# Mutating an antibody Fv against a Bacillus DUF1934 protein

The target is a DUF1934 domain-containing protein from an unclassified Bacillus.

Target sequence: MTMQNTDKQDVKVKLNTKISNGDETDTYEIVTSGTTFTKGNALYLQYTEEDDNGKTYTTLKFKEADALLMRSGVVKMRQVFSLSEVTNGHYESIYGTMATQTRTKLISHLWDEKKREGKFLFDYELFMQGNLLGQYEMVITYKEVT

Starting Fv, numbered sequentially along each chain: VH: QVQLQESGAELVRPGASVKLSCKASGYTFTDYDMNWVKQRPGQGLEWIGNIDPSNGRTNYNQKFKDKATLTVDKSSNTAYIQLSSPTSEDSAVYYCTRQSHLFDYWGQGTTLTVSA VL: DIQLTQSPALMSASPGEKVTMTCSASSSEFDIYWYQQKPRSSPKPWIYLTEDLLSGVPARFSGSGSGTSYSLTISSMEAEDAATYYCQQIGLDPYTFGGGTKLELK

In silico complex, binder last:
Amino acid sequence: MTMQNTDKQDVKVKLNTKISNGDETDTYEIVTSGTTFTKGNALYLQYTEEDDNGKTYTTLKFKEADALLMRSGVVKMRQVFSLSEVTNGHYESIYGTMATQTRTKLISHLWDEKKREGKFLFDYELFMQGNLLGQYEMVITYKEVT
Amino acid sequence: QVQLQESGAELVRPGASVKLSCKASGYTFTDYDMNWVKQRPGQGLEWIGNIDPSNGRTNYNQKFKDKATLTVDKSSNTAYIQLSSPTSEDSAVYYCTRQSHLFDYWGQGTTLTVSA
Amino acid sequence: DIQLTQSPALMSASPGEKVTMTCSASSSEFDIYWYQQKPRSSPKPWIYLTEDLLSGVPARFSGSGSGTSYSLTISSMEAEDAATYYCQQIGLDPYTFGGGTKLELK
Repeated sequence: MTMQNTDKQDVKVKLNTKISNGDETDTYEIVTSGTTFTKGNALYLQYTEEDDNGKTYTTLKFKEADALLMRSGVVKMRQVFSLSEVTNGHYESIYGTMATQTRTKLISHLWDEKKREGKFLFDYELFMQGNLLGQYEMVITYKEVT
Repeated sequence: QVQLQESGAELVRPGASVKLSCKASGYTFTDYDMNWVKQRPGQGLEWIGNIDPSNGRTNYNQKFKDKATLTVDKSSNTAYIQLSSPTSEDSAVYYCTRQSHLFDYWGQGTTLTVSA
Repeated sequence: DIQLTQSPALMSASPGEKVTMTCSASSSEFDIYWYQQKPRSSPKPWIYLTEDLLSGVPARFSGSGSGTSYSLTISSMEAEDAATYYCQQIGLDPYTFGGGTKLELK
């Protein structure tokens, strides 16, 4: 990463997502390595996801109580989290492109200075092509490595 | 340090297939997708496609699907673009560029001239 | 395909002048990446995620925008800023570039 900011920090990243749709519940977990840094009063977390289809390069930008999750690579996605409005985005995979809407219920970021560990929590509803896909609880933890 | 070293300039006859190379160093080759970008004088930049070096999977701009074939050789950390049935429209500079959260490193470019 | 339209195609500025160039996307909800290219050189990453400068980029540069309209601004033109600037999106296939803005020293 060719960032201007010299405050980049290597981290271990763990993402857990719980998806509820009616009586059905699915979970999804990723453990990977990434980096954090700050720029322009925004906190950035960047990591790479890899599955059988390929690599996805993910950026989470947190600024002014809103967040942006952007993915590029084999999965392409832009998702804005805002408590003040339902937000528009998109999702593209090998199976096609879909318009998305996100209704955010909770945005939380906590930093534990003693553990050098941060935690994002997002509760939201996700709609694809106007249809409710489910209730999402996404937890992203990151811990500094030396 | 990350470096992408492309092959030297090529002069080919129309219809004679050509293969350009891009040798990577300074990072783990299989951890990043490799992209190819075409630039004709006055025409700007066009994305051709990319390849995942870990498994050879490709994703092409539809415009180039029948023109370009992307491959890799993991043992030599080298990516290739092969151009089939070149015409004068294919005369351009061809860049390889590594993808992370952006196209962060670029090769120096290879000039291909398809003689009239 | 997402079309990125840059304007103007060609512009000139004297040292010290403020320079602004634009990149318009055919649909909303993208972040834009900017590249600087000088003659006989490959493009160099310049601005990523619409507003964040890459390493070594002078502070006189800035990026902004949202929706379908994005810009690159130089607060005070320097001779070394003469180059062609390209915007790019990598949010949807195919990845696309704008047509470029050539900035010349007046």

All structures here are computational predictions, and each outcome is calculated from the modelled interface rather than measured.

## Light F30→I

Light F30, in CDR-L1, rests against target H90. Replacing it with isoleucine is predicted to be tolerated but brings no gain, so the starting design remains the parent. Isoleucine leaves target H90 and only grazes target R78, suggesting that the ring contact contributes little.

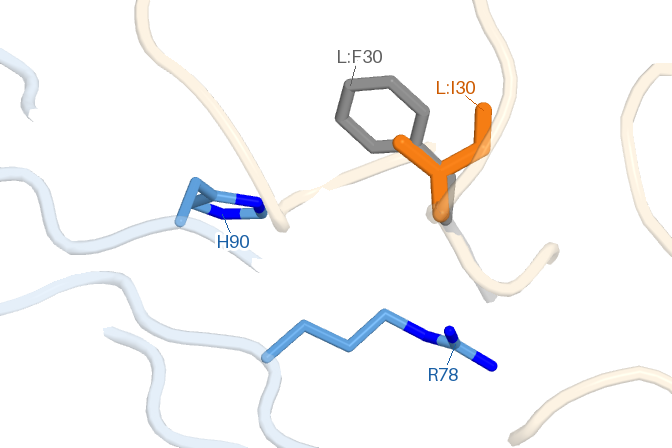
Light F30→I near target R78 and H90, with the old side chain gray, the new one orange and target residues blue. Each close-up shows one of several predicted models, with close polar atoms joined by dashes; some don't hold up in repeat predictions, and the text doesn't count them.

## Heavy S100→E

Heavy S100, in CDR-H3, lightly touches target Y57 and S72. The glutamate variant underperforms in silico and is dropped. Glutamate makes the same faint contacts, while neighboring heavy H101 loses its hydrogen bonds to the backbone of target Y47 and T58. The larger, charged side chain may disturb the loop without finding a partner.

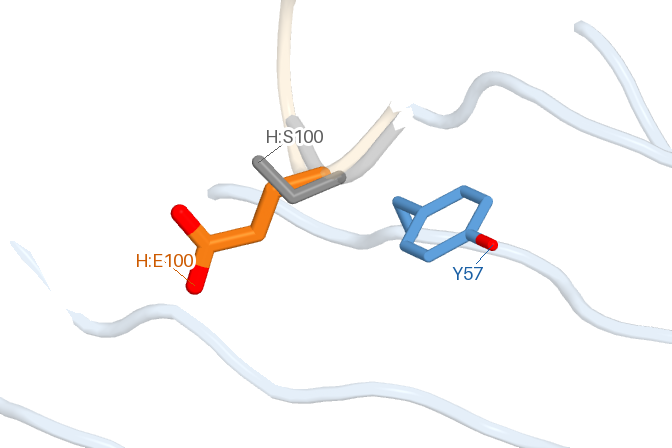
Heavy S100→E beside target Y57.

## Light G91→T and Y95→F

In CDR-L3, the backbone of light G91 hydrogen-bonds to target H90, and light Y95 lies against target K76. The double mutant is a poorer predicted binder, and the parent stays. Phenylalanine preserves the packing, but threonine loses the backbone bond. The loop may need glycine's conformational freedom, although the missing tyrosine hydroxyl could also matter.

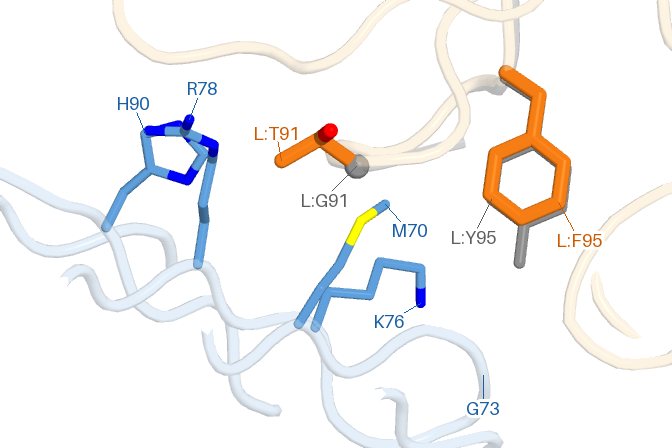
Light G91→T and Y95→F with target M70, G73, K76, R78 and H90.

## Heavy D52→T and N59→S, light L54→M and D93→E

Heavy D52 and light D93 form salt bridges with target K55 and K76, respectively. Heavy N59 grazes target K76, and light L54 grazes target Q4. Together the mutations are predicted to be severely damaging, and none is kept.

Both salt bridges disappear, and light E93 still lies near the like charge of target E92. Lost charge pairing is a plausible cause, though no mutation is isolated. Keeping a residue acidic does not guarantee keeping its salt bridge.

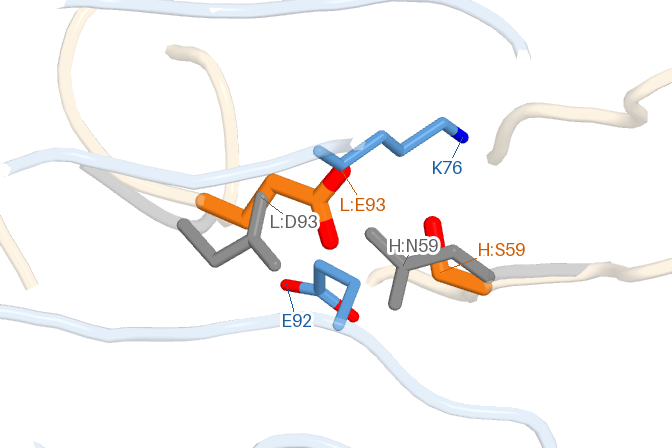
Light D93→E and heavy N59→S near target K76 and E92, with the old binder superimposed on the new pose.

## Light L92→Y

Light L92, in CDR-L3, sits against target H90 and E92. The tyrosine variant outperforms the parent in silico and takes its place.

Tyrosine packs against target H90 and T97 and hydrogen-bonds to that histidine. The light E29 backbone also gains a bond to target H90, although light D93 loses its salt bridge. The benefit probably comes from combining a broad ring with a polar group, which leucine cannot offer.

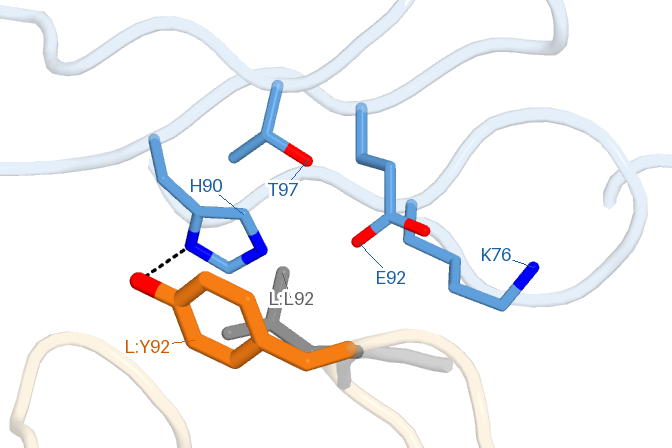
Light L92→Y among target K76, H90, E92 and T97.

## Heavy D52→R and light I90→V

Heavy D52 pairs with target K55, while light I90 contacts target S72. This variant is a far poorer predicted binder and is discarded. Arginine reaches target V74, bonding to its backbone, but lies near the positive charge of target K76. The shorter valine has no stable contact. Trading a salt bridge for repulsion likely hurts, and the lost packing may add to the cost.

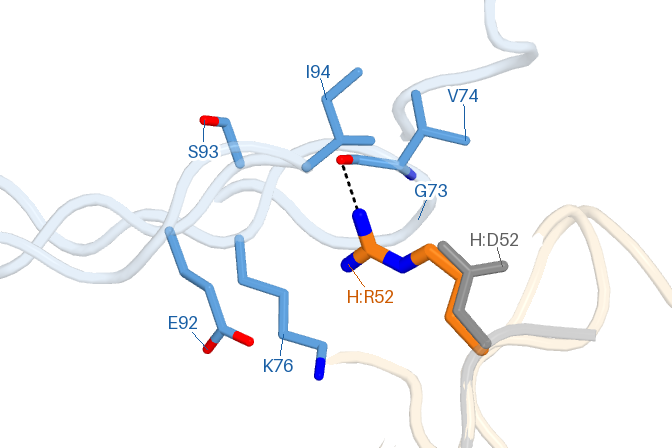
Heavy D52→R near target G73, V74, K76 and E92, with the old binder superimposed on the new pose.

## Heavy D33→S and S54→V

Heavy D33 meets target Y57 through packing and a backbone hydrogen bond, and heavy S54 brushes target K55. The pair underperforms in silico and is not retained. Serine keeps the backbone bond but loses the packing, while valine only skims target E50 and K55. Either reduced cover of the tyrosine or a nonpolar group beside charges could be responsible.

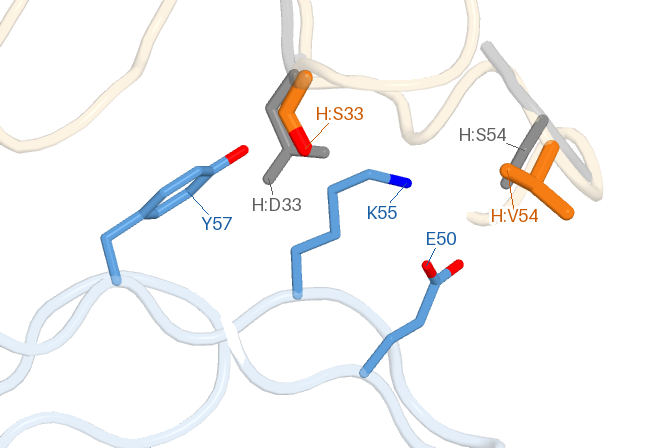
Heavy D33→S and S54→V with target E50, K55 and Y57.

## Light E51→Y, D52→P, S55→W and Y92→H

Light E51 and D52 both form salt bridges with target K61, and the aspartate also bonds to target Y44. Light S55 grazes target M3, and light Y92 engages target H90 and T97. The combination is predicted to be strongly damaging, so the parent stands.

Tyrosine now lies against target K61, proline against target F37, K39 and Y44, and tryptophan against target M3 and Q4. Histidine bonds to target H90 and E92. These contacts may fail to compensate for stripping target K61 of its acidic partners, though proline's rigidity or the loss of light Y92 could contribute.

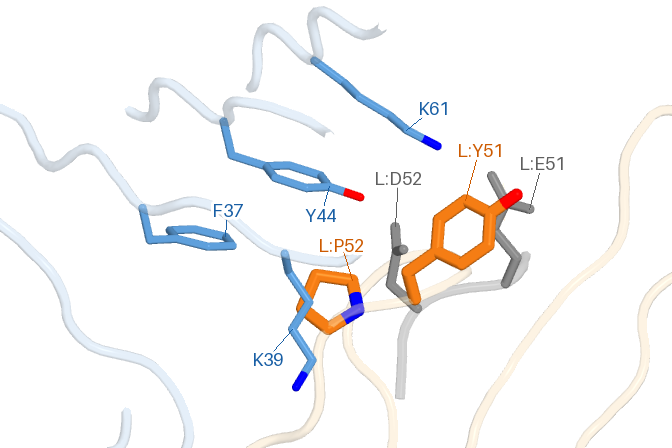
Light D52→P and E51→Y with target F37, K39, Y44 and K61.

## Light D31→S

Light D31, in CDR-L1, touches target M70 and forms a salt bridge with target R78. Serine yields a poorer predicted binder, so aspartate stays. The methionine contact survives while the salt bridge vanishes, which points to charge as this position's useful contribution.

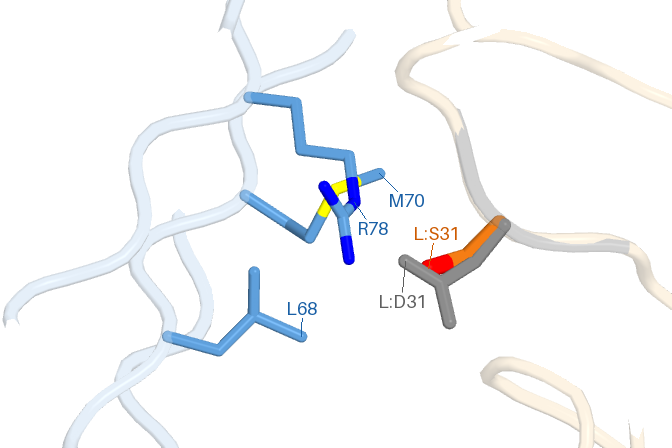
Light D31→S beside target L68, M70 and R78.

## Heavy D31→I and Y32→M

Both CDR-H1 residues make only glancing contact with target K55 and Y57. The variant underperforms by a wide margin in silico and is set aside. Its new side chains are similarly peripheral, so the contacts do not explain the loss.

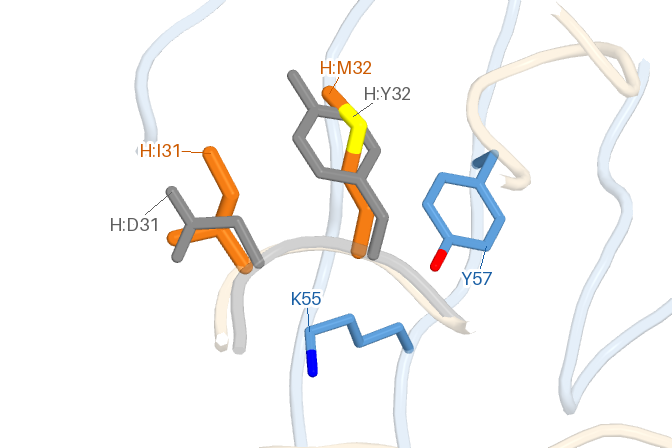
Heavy D31→I and Y32→M near target K55 and Y57.

## Heavy D52→S and S54→I, light E29→L and D31→E

Heavy D52 pairs with target K55, which heavy S54 brushes. Light E29 contacts target N88, G89 and H90, and light D31 contacts target M70 and pairs with target R78. The result is a much poorer predicted binder and is not kept. The Fv cannot be placed reliably on the target, so its new contacts are unknown. Altering both salt-bridging aspartates is one possible cause.

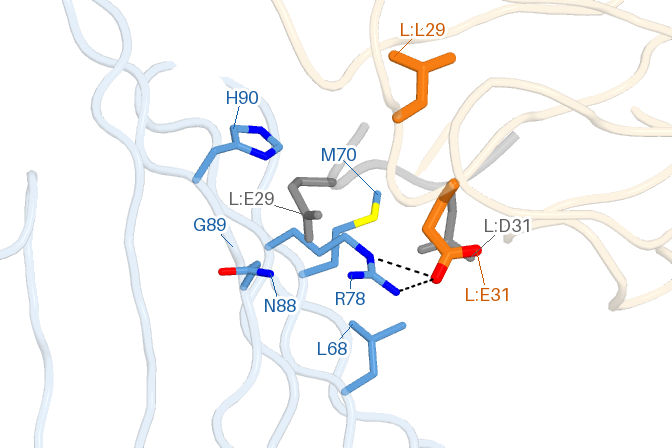
Light D31→E and E29→L with target M70, R78, N88, G89 and H90.

## Heavy Y32→H and light Y33→M

Heavy Y32 skims target K55 and Y57, and light Y33 rests on target M70. This pair is predicted to be advantageous, and the variant becomes the parent.

Both new side chains touch those same residues only lightly. Elsewhere, heavy D33 gains a hydrogen bond to target Y57, heavy S54 gains one to target K55, and light D93 recovers its salt bridge with target K76. The mutations may let their neighbors settle more favorably, but neither can be credited alone.

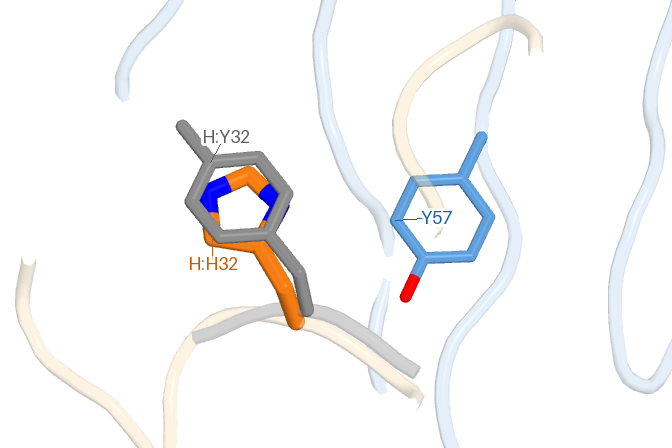
Heavy Y32→H beside target Y57.

## Light D52→L and L53→M

In CDR-L2, light D52 contacts target M3 and K39, hydrogen-bonds to target Y44 and pairs with target K61. The light L53 backbone bonds to target Q4 and K39. The variant performs about as well as the parent in silico and is not adopted.

Leucine nestles against target F37, K39 and Y44, while methionine keeps the backbone bond to target Q4 and adds packing there. Nonpolar contact seems to offset the lost polar bonds, perhaps because light E51 remains available to target K61.

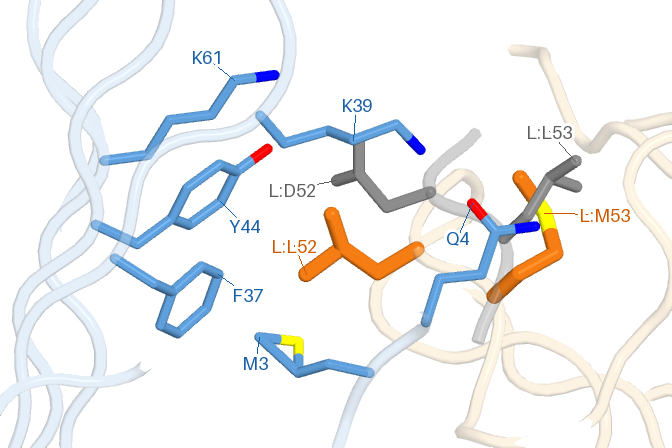
Light D52→L and L53→M with target M3, Q4, F37, K39, Y44 and K61.

## Heavy Q99→E, light F30→L, D52→L and L53→M

The same CDR-L2 mutations now accompany changes at heavy Q99, which lies against target Y57, and light F30, which grazes target R78 in this parent. The variant is a better predicted binder, and all four mutations are carried forward.

Heavy E99 and light L30 keep their predecessors' contacts. Light L52 covers target M3, F37, K39 and Y44, and light M53 again engages target Q4. Heavy H101 gains packing with target M1 but loses its bonds to the target backbone, and light L49 gains target T59. Since the CDR-L2 pair alone is neutral, the gain seems to require at least one of the other mutations, though their own contacts do not show why.

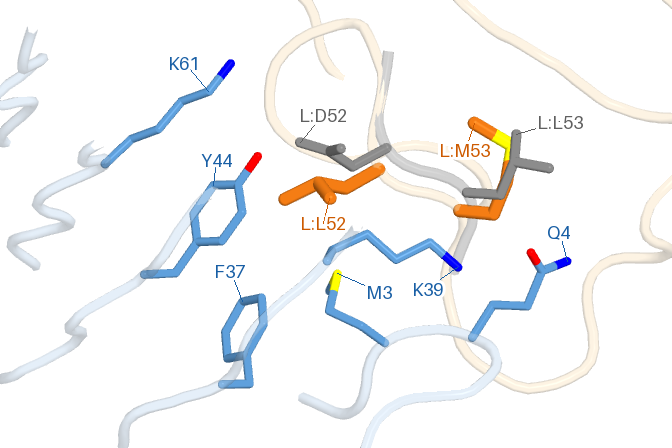
Light D52→L and L53→M in this variant, near target M3, Q4, F37, K39, Y44 and K61.

## Light M33→Y, S55→V, G91→H and Y92→W

Light M33 brushes target M70, and light S55 shares a backbone hydrogen bond with target T2. Light G91 and Y92 both bond to target H90. These mutations are predicted to be damaging together, leaving the parent unchanged.

Histidine keeps the backbone bond and adds contacts with target M70 and R71. However, the restored tyrosine finds no steady partner, valine trades target T2 for M3, and tryptophan lies against target H90 without the hydrogen bond or the target T97 contact. These losses may outweigh the additions.

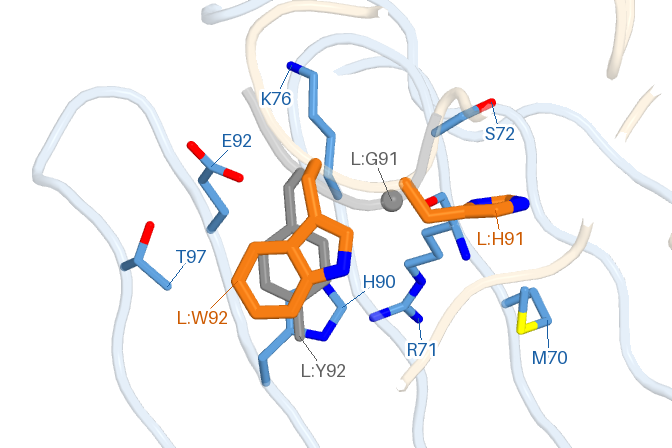
Light G91→H and Y92→W with target M70, R71, H90 and T97.

## Light Y92→T

Light Y92 packs against target H90 and T97 and hydrogen-bonds to the histidine. With threonine there, the Fv underperforms in silico, so tyrosine stays. Threonine only grazes target K76, H90 and E92, and the light E29 backbone loses its bond to target H90. A hydroxyl alone appears insufficient without the ring's reach and surface.

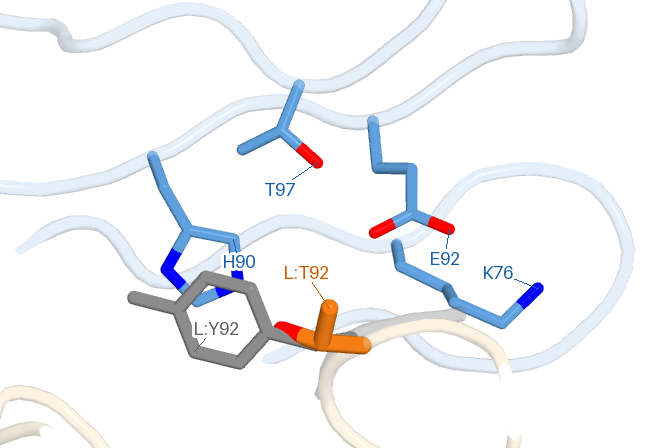
Light Y92→T among target K76, H90, E92 and T97.

## The resulting design

The best design carries heavy Y32→H and Q99→E with light F30→L, Y33→M, D52→L, L53→M and L92→Y. It is a far better predicted binder than the starting Fv, and its interface is modelled with confidence.

Final Fv: VH: QVQLQESGAELVRPGASVKLSCKASGYTFTDHDMNWVKQRPGQGLEWIGNIDPSNGRTNYNQKFKDKATLTVDKSSNTAYIQLSSPTSEDSAVYYCTRESHLFDYWGQGTTLTVSA VL: DIQLTQSPALMSASPGEKVTMTCSASSSELDIMWYQQKPRSSPKPWIYLTELMLSGVPARFSGSGSGTSYSLTISSMEAEDAATYYCQQIGYDPYTFGGGTKLELK

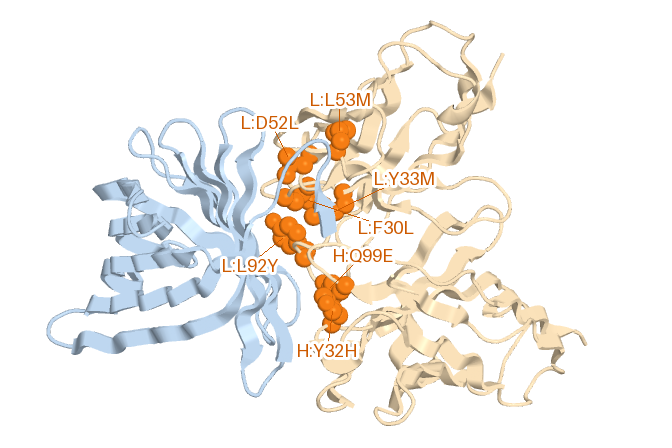
The final complex, with the target pale blue, the binder pale orange and side chains that differ from the start as orange spheres.

## What the predictions favor against this target

The predictions favor acidic partners for the target's basic residues: heavy D52 for target K55, light D31 for target R78, light E51 for target K61 and light D93 for target K76. Only light D31 is tested alone, but every variant that alters any of these fares worse.

At target H90, they favor a ring that also hydrogen-bonds, with tyrosine at light 92 preferred over leucine or threonine. Glycine is the safest neighbor at light 91. Target Y57 is covered by heavy D33, E99 and H101, an arrangement worth preserving. Near target M3, F37 and Y44, leucine at light 52 is acceptable with light E51 in place. Light 30 does not need an aromatic ring, and heavy H32 with light M33 is favored as a pair.

The models argue against removing or reversing the key acidic charges, placing glutamate at heavy 100, or making heavy 31 and 32 both nonpolar. They also caution against buying extra packing at the expense of the main salt bridges and the tyrosine's bond to target H90.